The target is the antibiotic biosynthesis monooxygenase of an unclassified Shewanella.

Target sequence: MNKVTLTGYILVPEAELKAVIEALKVHSQLTKQEPGCLSFSVTQDASNPFKFYVSETFKNQQAFDHHQQRTSHSNWALVSKNVSRHYQFNSLIKD

Starting nanobody, numbered sequentially along the chain: QVQLQESGGGLVQAGGSLRLSCVASGRGANTDTMVWFRQAPGKERKFVAAIAGSSTYYAESVKGRFTISRDNAKNTVHLQMNSLKPEDTAVYYCHSMDWQTLEEYWGKGTQVTVSS

Folding the sequences together gives this model.
Amino acid sequence: MNKVTLTGYILVPEAELKAVIEALKVHSQLTKQEPGCLSFSVTQDASNPFKFYVSETFKNQQAFDHHQQRTSHSNWALVSKNVSRHYQFNSLIKD
Amino acid sequence: QVQLQESGGGLVQAGGSLRLSCVASGRGANTDTMVWFRQAPGKERKFVAAIAGSSTYYAESVKGRFTISRDNAKNTVHLQMNSLKPEDTAVYYCHSMDWQTLEEYWGKGTQVTVSS
Repeated sequence: MNKVTLTGYILVPEAELKAVIEALKVHSQLTKQEPGCLSFSVTQDASNPFKFYVSETFKNQQAFDHHQQRTSHSNWALVSKNVSRHYQFNSLIKD
Repeated sequence: QVQLQESGGGLVQAGGSLRLSCVASGRGANTDTMVWFRQAPGKERKFVAAIAGSSTYYAESVKGRFTISRDNAKNTVHLQMNSLKPEDTAVYYCHSMDWQTLEEYWGKGTQVTVSS
């Protein structure tokens, strides 16, 4: 089975920045501890405080689906409902 | 580097209470975002509670029974565990991550055992 990689960025509404940052920190710690999460990185843009670069890699599609299921029922889903997401999904094909 | 040390675990009867502490020390240590996980024998590590800034978060299984709080003056985060049940038996770990560098820090864990 092939690794699943998600990369891109999010844009956070100005009024929601503090709440989103707080929730994002917890979301990151929980994601990094999920079985099958190989890497997780979120970095605030140096010039635009409302933009965050995201990179995630999961062992396989099943691990990614489990991650999506967990996050859809989490506090992160609620707090981030107005965040715009600009993602690319890549599946690395193994021989 | 940042070190985390848990304390406050022990043996308690069902219905009892324990208060766990996690002290952060070392260069760059802070308690802005701290997560408690627990791991029972043979089980995967599970989320318990988190504090980030002024916000708190709880796993459904502990809501109403556990309270997470911060004492910034002592770089300490507490987990007040009330109405303990045998299913709460686990090693409890505190975890932090440096938001800038993404370095992760774990305590060594503290054993909580709840007898029926």

All structures and changes in binding described here are computed predictions, not measurements.

## Candidate 1: Val35 to Ile and Tyr57 to Phe

The binder's Val35, in CDR1, packs against target Gln29, and its Tyr57, in CDR2, lies on target Ala23, Val26 and Asn75. Mutating both is predicted to improve binding, and this candidate becomes the parent sequence.

Phe57 keeps the same neighbors, while Ile35 also reaches target Val26 and Leu30. Elsewhere, binder Ser54 gains a backbone hydrogen bond with target Glu22, His95 loses its packing and backbone hydrogen bond with target Gln29, and Trp99 loses touch with target Val42. This comparison alone cannot assign credit to either mutation.

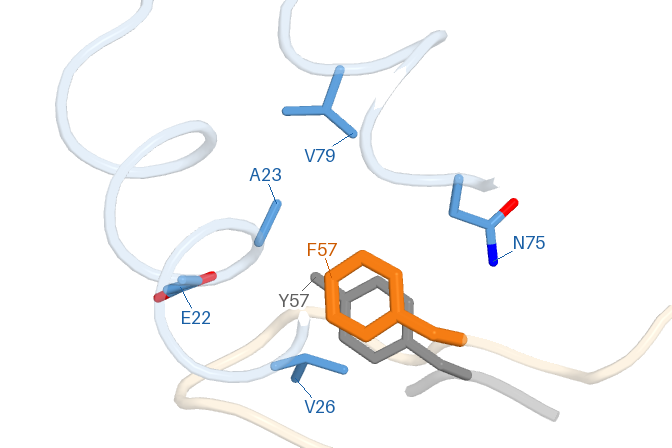
Tyr57 to Phe beside target Ala23, Val26 and Asn75, with the old side chain in gray, the new one in orange and target residues in blue. Only one of the repeated predictions is pictured each time, with dashes for its possible hydrogen bonds; the text counts only contacts that most of the models share.

## Candidate 2: Ala52 to Thr

Ala52 in CDR2 rests against target Glu22. With threonine here, the candidate ranks far lower than the parent sequence. No reliable binding pose emerges, possibly because a branched side chain needs more room than there is against the target helix.

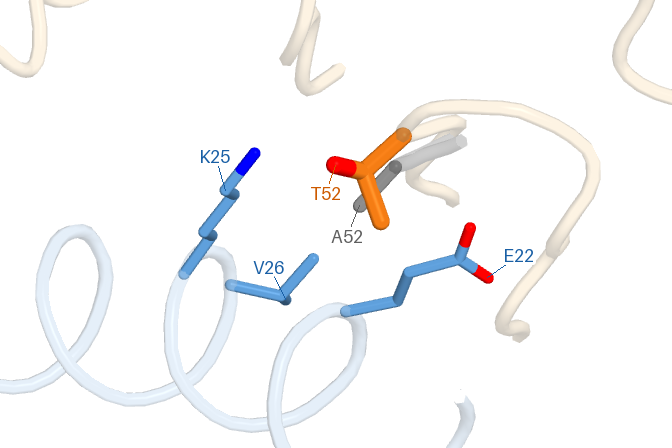
Ala52 to Thr, with target Glu22, Lys25 and Val26.

## Candidate 3: Ile35 to Lys

The binder's Ile35 contacts target Val26, Gln29 and Leu30. Lysine is computed to be highly unfavorable, and the complex can no longer be modeled with confidence. The likely cost is burying a long, charged side chain in a largely nonpolar patch with no acidic partner.

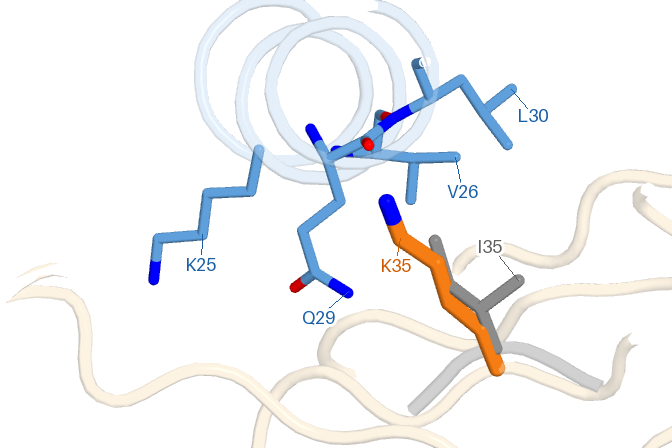
Ile35 to Lys, overlaid on the parent's pose near target Val26, Gln29 and Leu30.

## Candidate 4: Ala50 to Ile

Ala50 in CDR2 sits against target Val26. Computed binding goes down sharply with isoleucine, and the placement of the nanobody becomes uncertain. A hydrophobic residue suits a valine neighbor chemically, so the trouble is probably size: a methyl group may already fill the space.

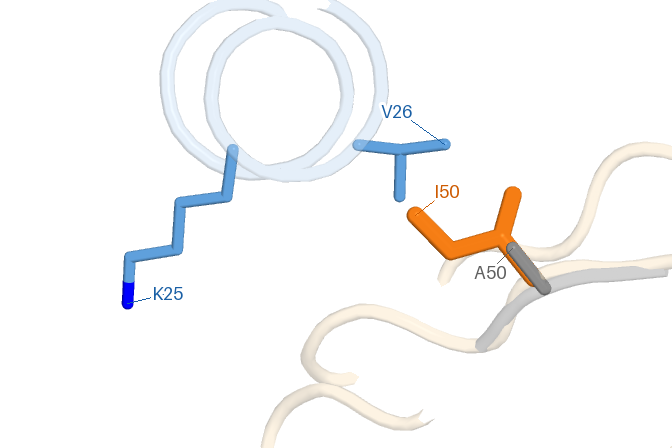
Ala50 to Ile, overlaid on the parent's pose beside target Lys25 and Val26.

## Candidate 5: Ile35 to Val

This mutation restores the starting residue where Ile35 touches target Val26, Gln29 and Leu30. The candidate is superior by the score and becomes the parent sequence.

Val35 packs only against target Gln29, and binder Glu104 picks up packing with target Lys32. The smaller residue may let the surrounding side chains settle better, despite touching less itself. Tyr57 to Phe is now the only difference from the start, so it accounts for the gain so far, perhaps because a ring without a hydroxyl better suits the nonpolar surface of target Ala23 and Val26.

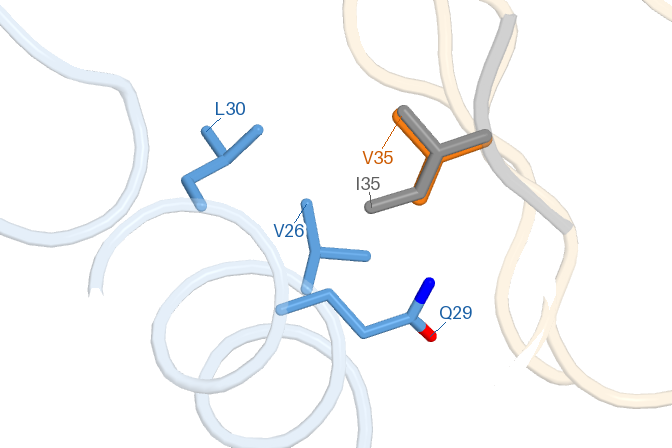
Ile35 to Val, with target Val26, Gln29 and Leu30.

## Candidate 6: Ala52 to Leu

Leucine replaces the binder alanine that packs against target Glu22. The mutation is predicted to impair binding severely and leaves no dependable pose. Threonine and leucine differ in polarity but are both larger than alanine, which points to crowding as their shared problem.

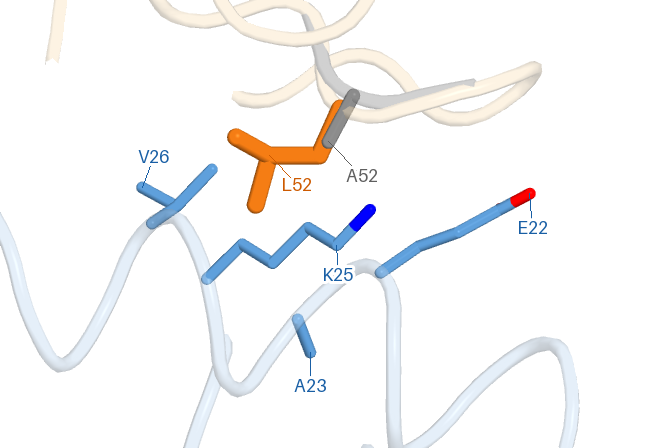
Ala52 to Leu, overlaid on the parent's pose near target Glu22, Ala23, Lys25 and Val26.

## Candidate 7: Asp32 to Glu and Val35 to Ile

In CDR1, Asp32 forms a salt bridge with target Lys25, and Val35 packs against target Gln29. The double mutant ranks lower than the parent sequence.

Glu32 loses the salt bridge and lies near the like charge of target Glu22, while Ile35 touches target Val26 and Gln29. The longer acid may be poorly placed, but isoleucine already ranks below valine at position 35, so the drop cannot be pinned on Glu32.

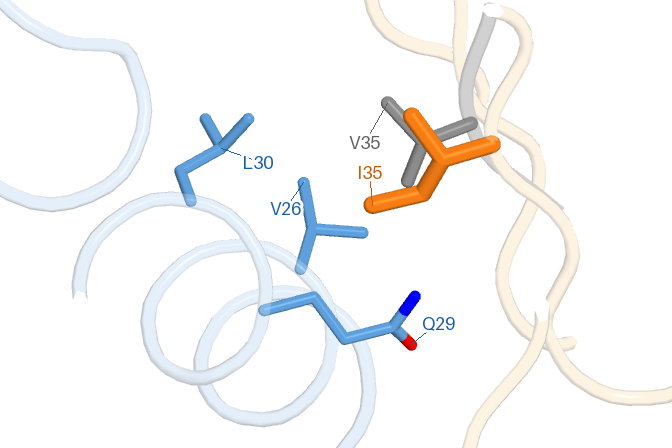
Val35 to Ile, with target Val26, Gln29 and Leu30.

## Candidate 8: Ser96 to Leu

Ser96 in CDR3 only grazes target Gln29. Computed binding is essentially unchanged with leucine, and the parent sequence is kept. Leu96 makes the same marginal contact, suggesting that this side chain has little part in the interface.

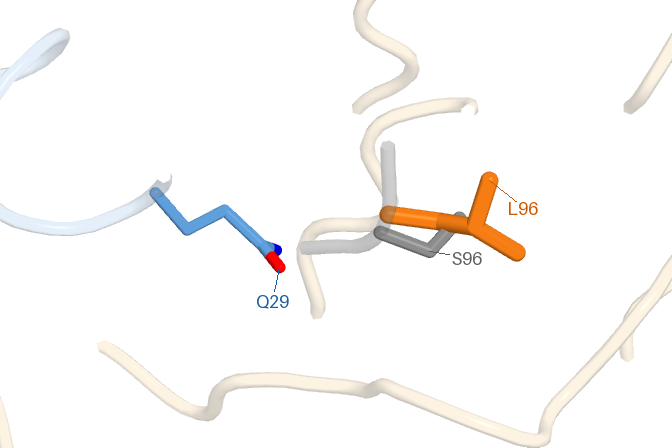
Ser96 to Leu, with target Gln29.

## Candidate 9: Ser55 to Asn

Ser55 in CDR2 packs against target Glu22 and hydrogen bonds to it, including through the backbone. The asparagine candidate is far inferior by the score, with no convincing pose. Asparagine can also donate hydrogen bonds, but its longer side chain probably cannot match the close geometry of the serine hydroxyl.

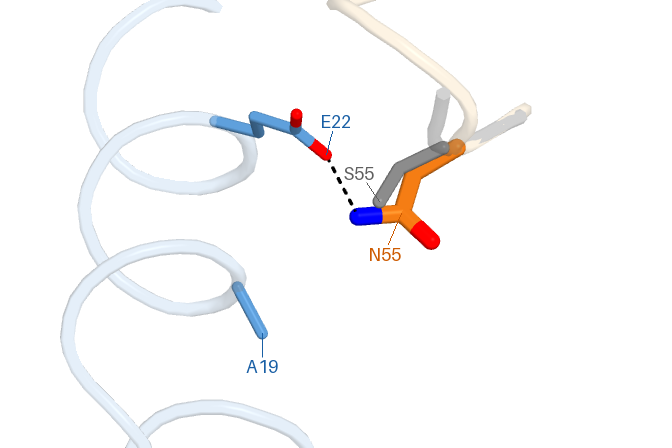
Ser55 to Asn, with target Ala19 and Glu22.

## Candidate 10: Phe57 to Ile

The ring of binder Phe57 covers target Ala23, Val26 and Asn75. Isoleucine sends computed binding far down, and the prediction does not settle on a trustworthy complex. Although hydrophobic, a short branched side chain probably cannot span the surface that the flat ring does.

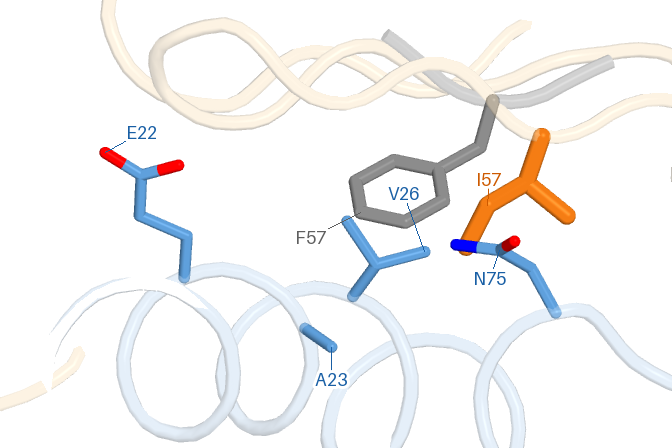
Phe57 to Ile, with target Glu22, Ala23, Val26 and Asn75.

## Candidate 11: Phe57 to Leu

Leucine takes the place of the same binder ring, over target Ala23, Val26 and Asn75. This candidate ranks much lower than the parent sequence and has no reliable pose. Moving the branch point does not help, so the position appears to need aromatic size and shape as well as hydrophobicity.

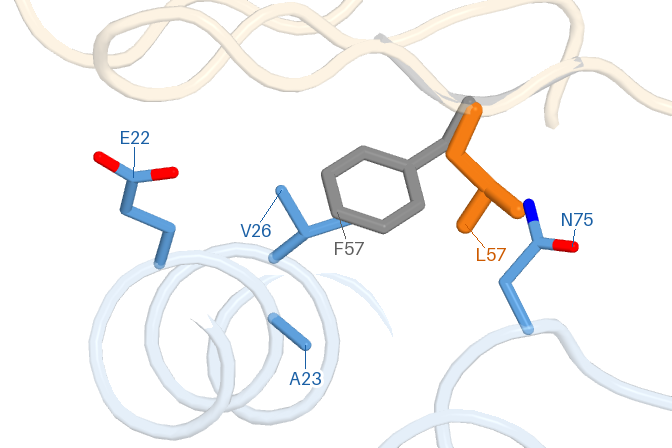
Phe57 to Leu, overlaid on the parent's pose near target Ala23, Val26 and Asn75.

## Candidate 12: Val35 to Thr and Ser54 to Ile

Binder Val35 packs against target Gln29, and Ser54 in CDR2 has a backbone hydrogen bond with target Glu22. Together the mutations are computed to be strongly unfavorable, and the binding mode is left uncertain. Threonine adds a hydroxyl near a nonpolar patch, while isoleucine could distort the CDR2 turn. Either might be responsible.

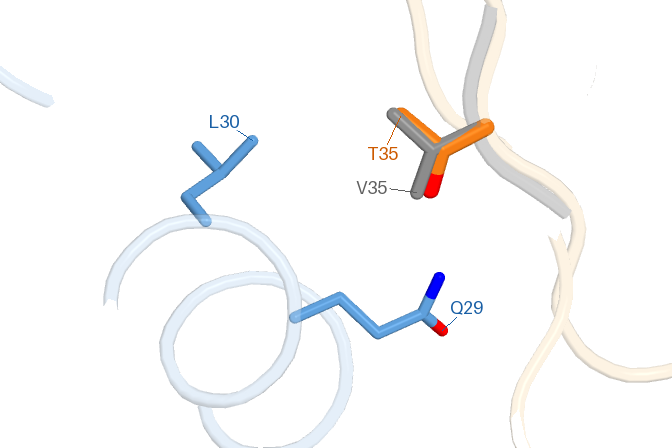
Val35 to Thr, overlaid on the parent's pose beside target Gln29 and Leu30.

## Candidate 13: Phe57 to Tyr and Leu102 to Thr

Binder Phe57 lies on target Ala23, Val26 and Asn75, while Leu102 in CDR3 just brushes target Lys32 and Phe40. The pair is predicted to impair binding greatly, and no credible complex is found.

Restoring tyrosine gives up the earlier gain, but the starting design holds a pose with Tyr57. That suggests the smaller, more polar Thr102 contributes to the loss, although it is not tested on the parent sequence alone.

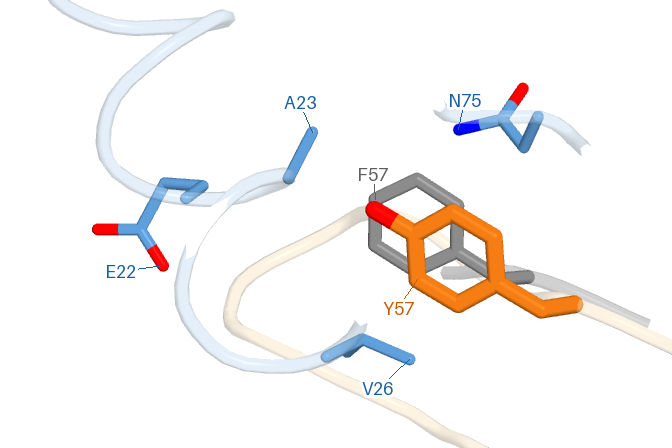
Phe57 to Tyr, with target Glu22, Ala23, Val26 and Asn75.

## Candidate 14: Gly53 to Leu

Gly53 in CDR2 makes only faint contact with target Glu22. With leucine, computed binding falls steeply and the pose becomes unreliable. So light a contact does not explain the result. The loop may need a backbone conformation that favors glycine, or it may lack room for a side chain.

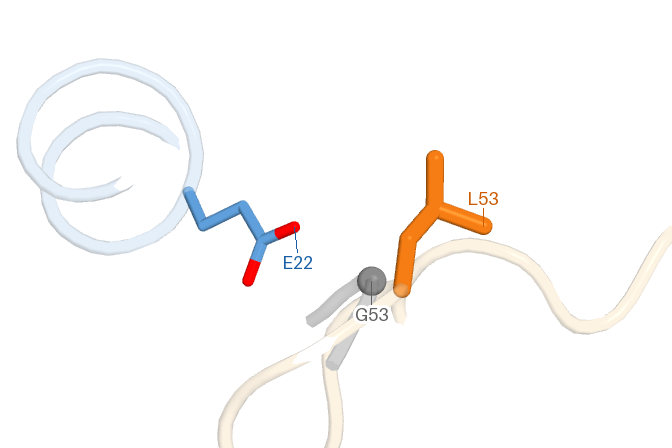
Gly53 to Leu, with target Glu22.

## Candidate 15: Asp32 to Gln and Trp99 to Lys

Binder Asp32 pairs with the charge of target Lys25, and Trp99 in CDR3 packs against target Leu24 and Lys25. By the score this candidate is far inferior, and it cannot be placed on the target with confidence. Glutamine cannot form the salt bridge, and lysine trades a broad ring for a positive charge beside target Lys25. Both are plausible costs, and their shares are unknown.

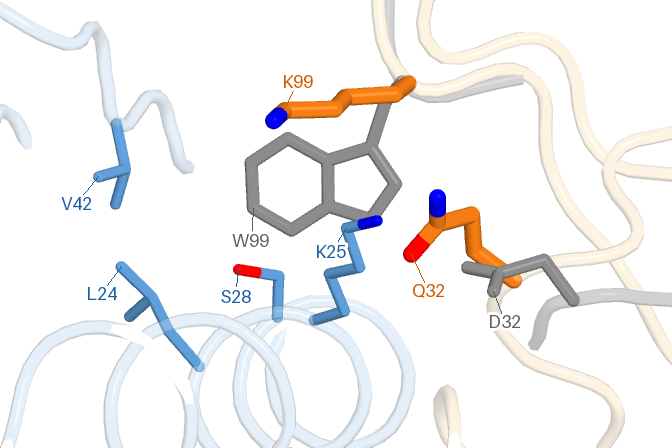
Trp99 to Lys and Asp32 to Gln, overlaid on the parent's pose with target Leu24, Lys25, Ser28 and Val42.

## Candidate 16: Ser55 to Ala

This mutation removes the hydroxyl from binder Ser55, which packs against and hydrogen bonds to target Glu22. Computed binding goes down. Ala55 still packs against that glutamate, but the hydrogen bonds are gone. Alongside the larger drop with asparagine, this suggests that small size preserves the fit and the hydroxyl adds to it.

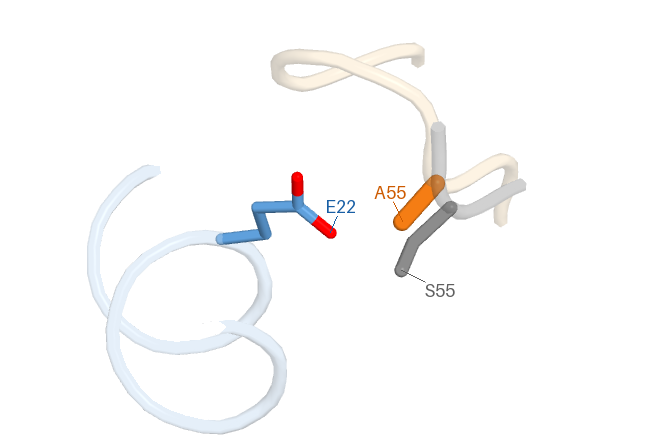
Ser55 to Ala, with target Glu22.

## Candidate 17: Trp99 to Asp

Binder Trp99 rests on target Leu24 and Lys25. Aspartate ranks far below the parent sequence and yields no dependable pose. An acid could in principle pair with the lysine, but that apparently cannot replace the indole's packing against the leucine and the lysine's hydrocarbon stem.

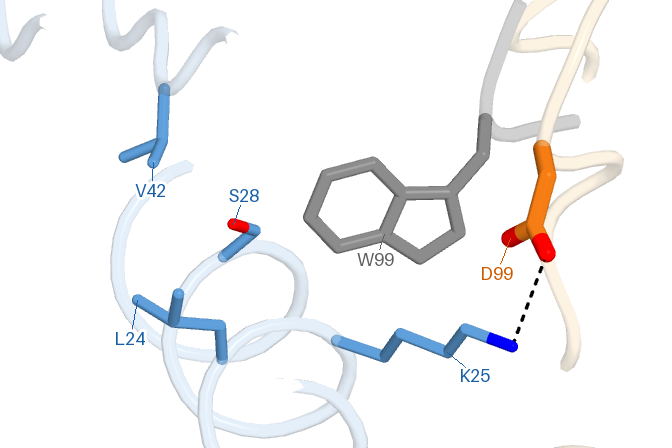
Trp99 to Asp, with target Leu24, Lys25, Ser28 and Val42.

## Candidate 18: Leu102 to Phe

Leu102 in CDR3 lies at the edge of contact with target Lys32 and Phe40. Phenylalanine is predicted to improve binding greatly, and this candidate becomes the parent sequence.

Phe102 packs against Ser41 and Val42 on a target strand, while binder Glu104 loses its hydrogen bond to target Gln33. The larger ring probably fills space that leucine leaves open, more than offsetting the lost bond.

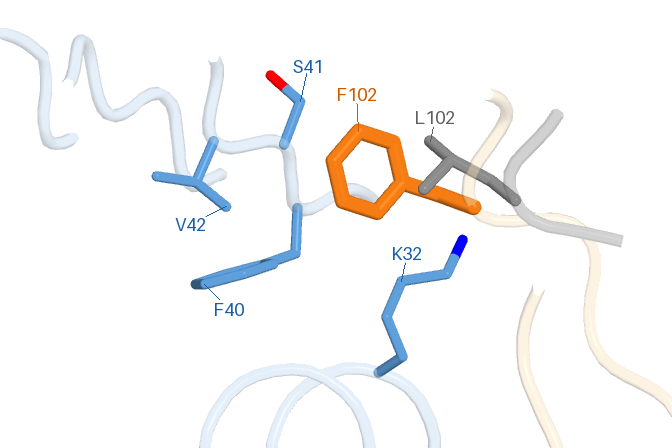
Leu102 to Phe, with target Lys32, Phe40, Ser41 and Val42.

## Candidate 19: Phe102 to Ile

Binder Phe102 sits against target Ser41 and Val42. Isoleucine is computed to be highly unfavorable, so the parent sequence stands.

Ile102 loses the strand contacts and only skims target Lys32. Binder Glu104 regains its hydrogen bond to target Gln33 but stops packing against Lys32, and binder His95 loses a hydrogen bond to target Gln29. The ring's reach and flat face seem to matter more than hydrophobicity alone.

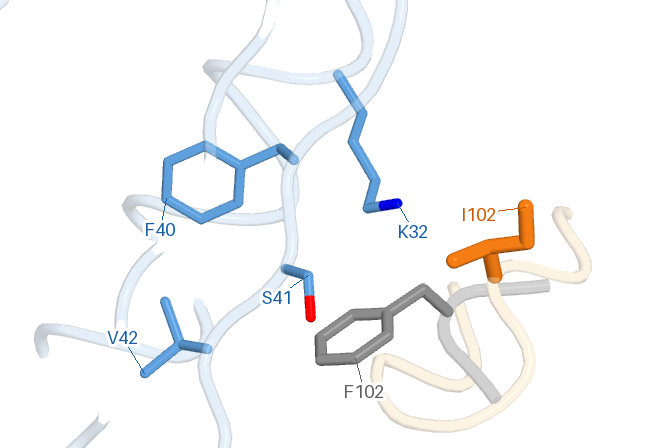
Phe102 to Ile, with target Lys32, Phe40, Ser41 and Val42.

## What the predictions favor

The best design is candidate 18, which carries Tyr57 to Phe and Leu102 to Phe. It ranks far higher than the start and has a confidently predicted interface.

Final sequence: QVQLQESGGGLVQAGGSLRLSCVASGRGANTDTMVWFRQAPGKERKFVAAIAGSSTFYAESVKGRFTISRDNAKNTVHLQMNSLKPEDTAVYYCHSMDWQTFEEYWGKGTQVTVSS

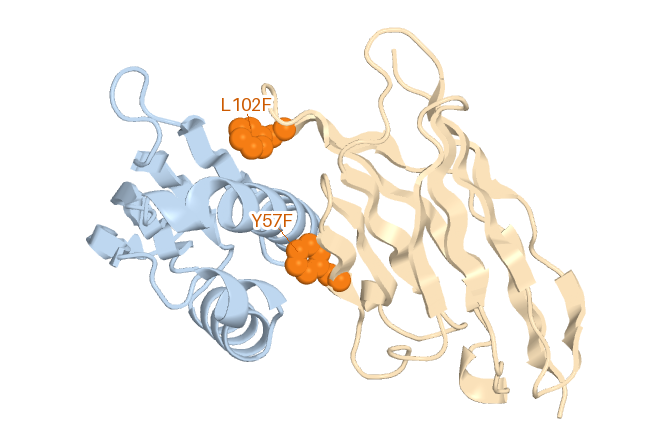
The final complex, with the target in pale blue, the binder in pale orange and the side chains that differ from the start as orange spheres.

The predictions favor aromatic residues around the target helix that runs through Glu22 to Gln33. Binder Phe57 covers target Ala23, Val26 and Asn75, Trp99 lies on target Leu24, Lys25, Ser28 and Val42, and Phe102 reaches the strand at target Ser41 and Val42. Aliphatic side chains at 57 or 102 and aspartate at 99 all rank far lower.

Where the binder meets the helix closely, small residues are preferred: Ala50 against target Val26, Ala52 and Gly53 by target Glu22, and Val35 against target Gln29 and Leu30. Extra bulk at these positions is best avoided, as is a positive charge at 35.

Among the polar contacts, binder Ser55 has the clearest support, as a short hydrogen bond donor to target Glu22. Binder Ser54, bonded to target Lys18 and Glu22, and Asp32, paired with target Lys25, are sensible to keep, though neither is tested alone.

The remaining modeled contacts are never mutated, so their preferences are unknown. These include binder His95 and Met97 around target Gln29, Glu104 on target Lys32, and framework Phe37, Phe47 and Trp106 over target Leu30 and Gln33.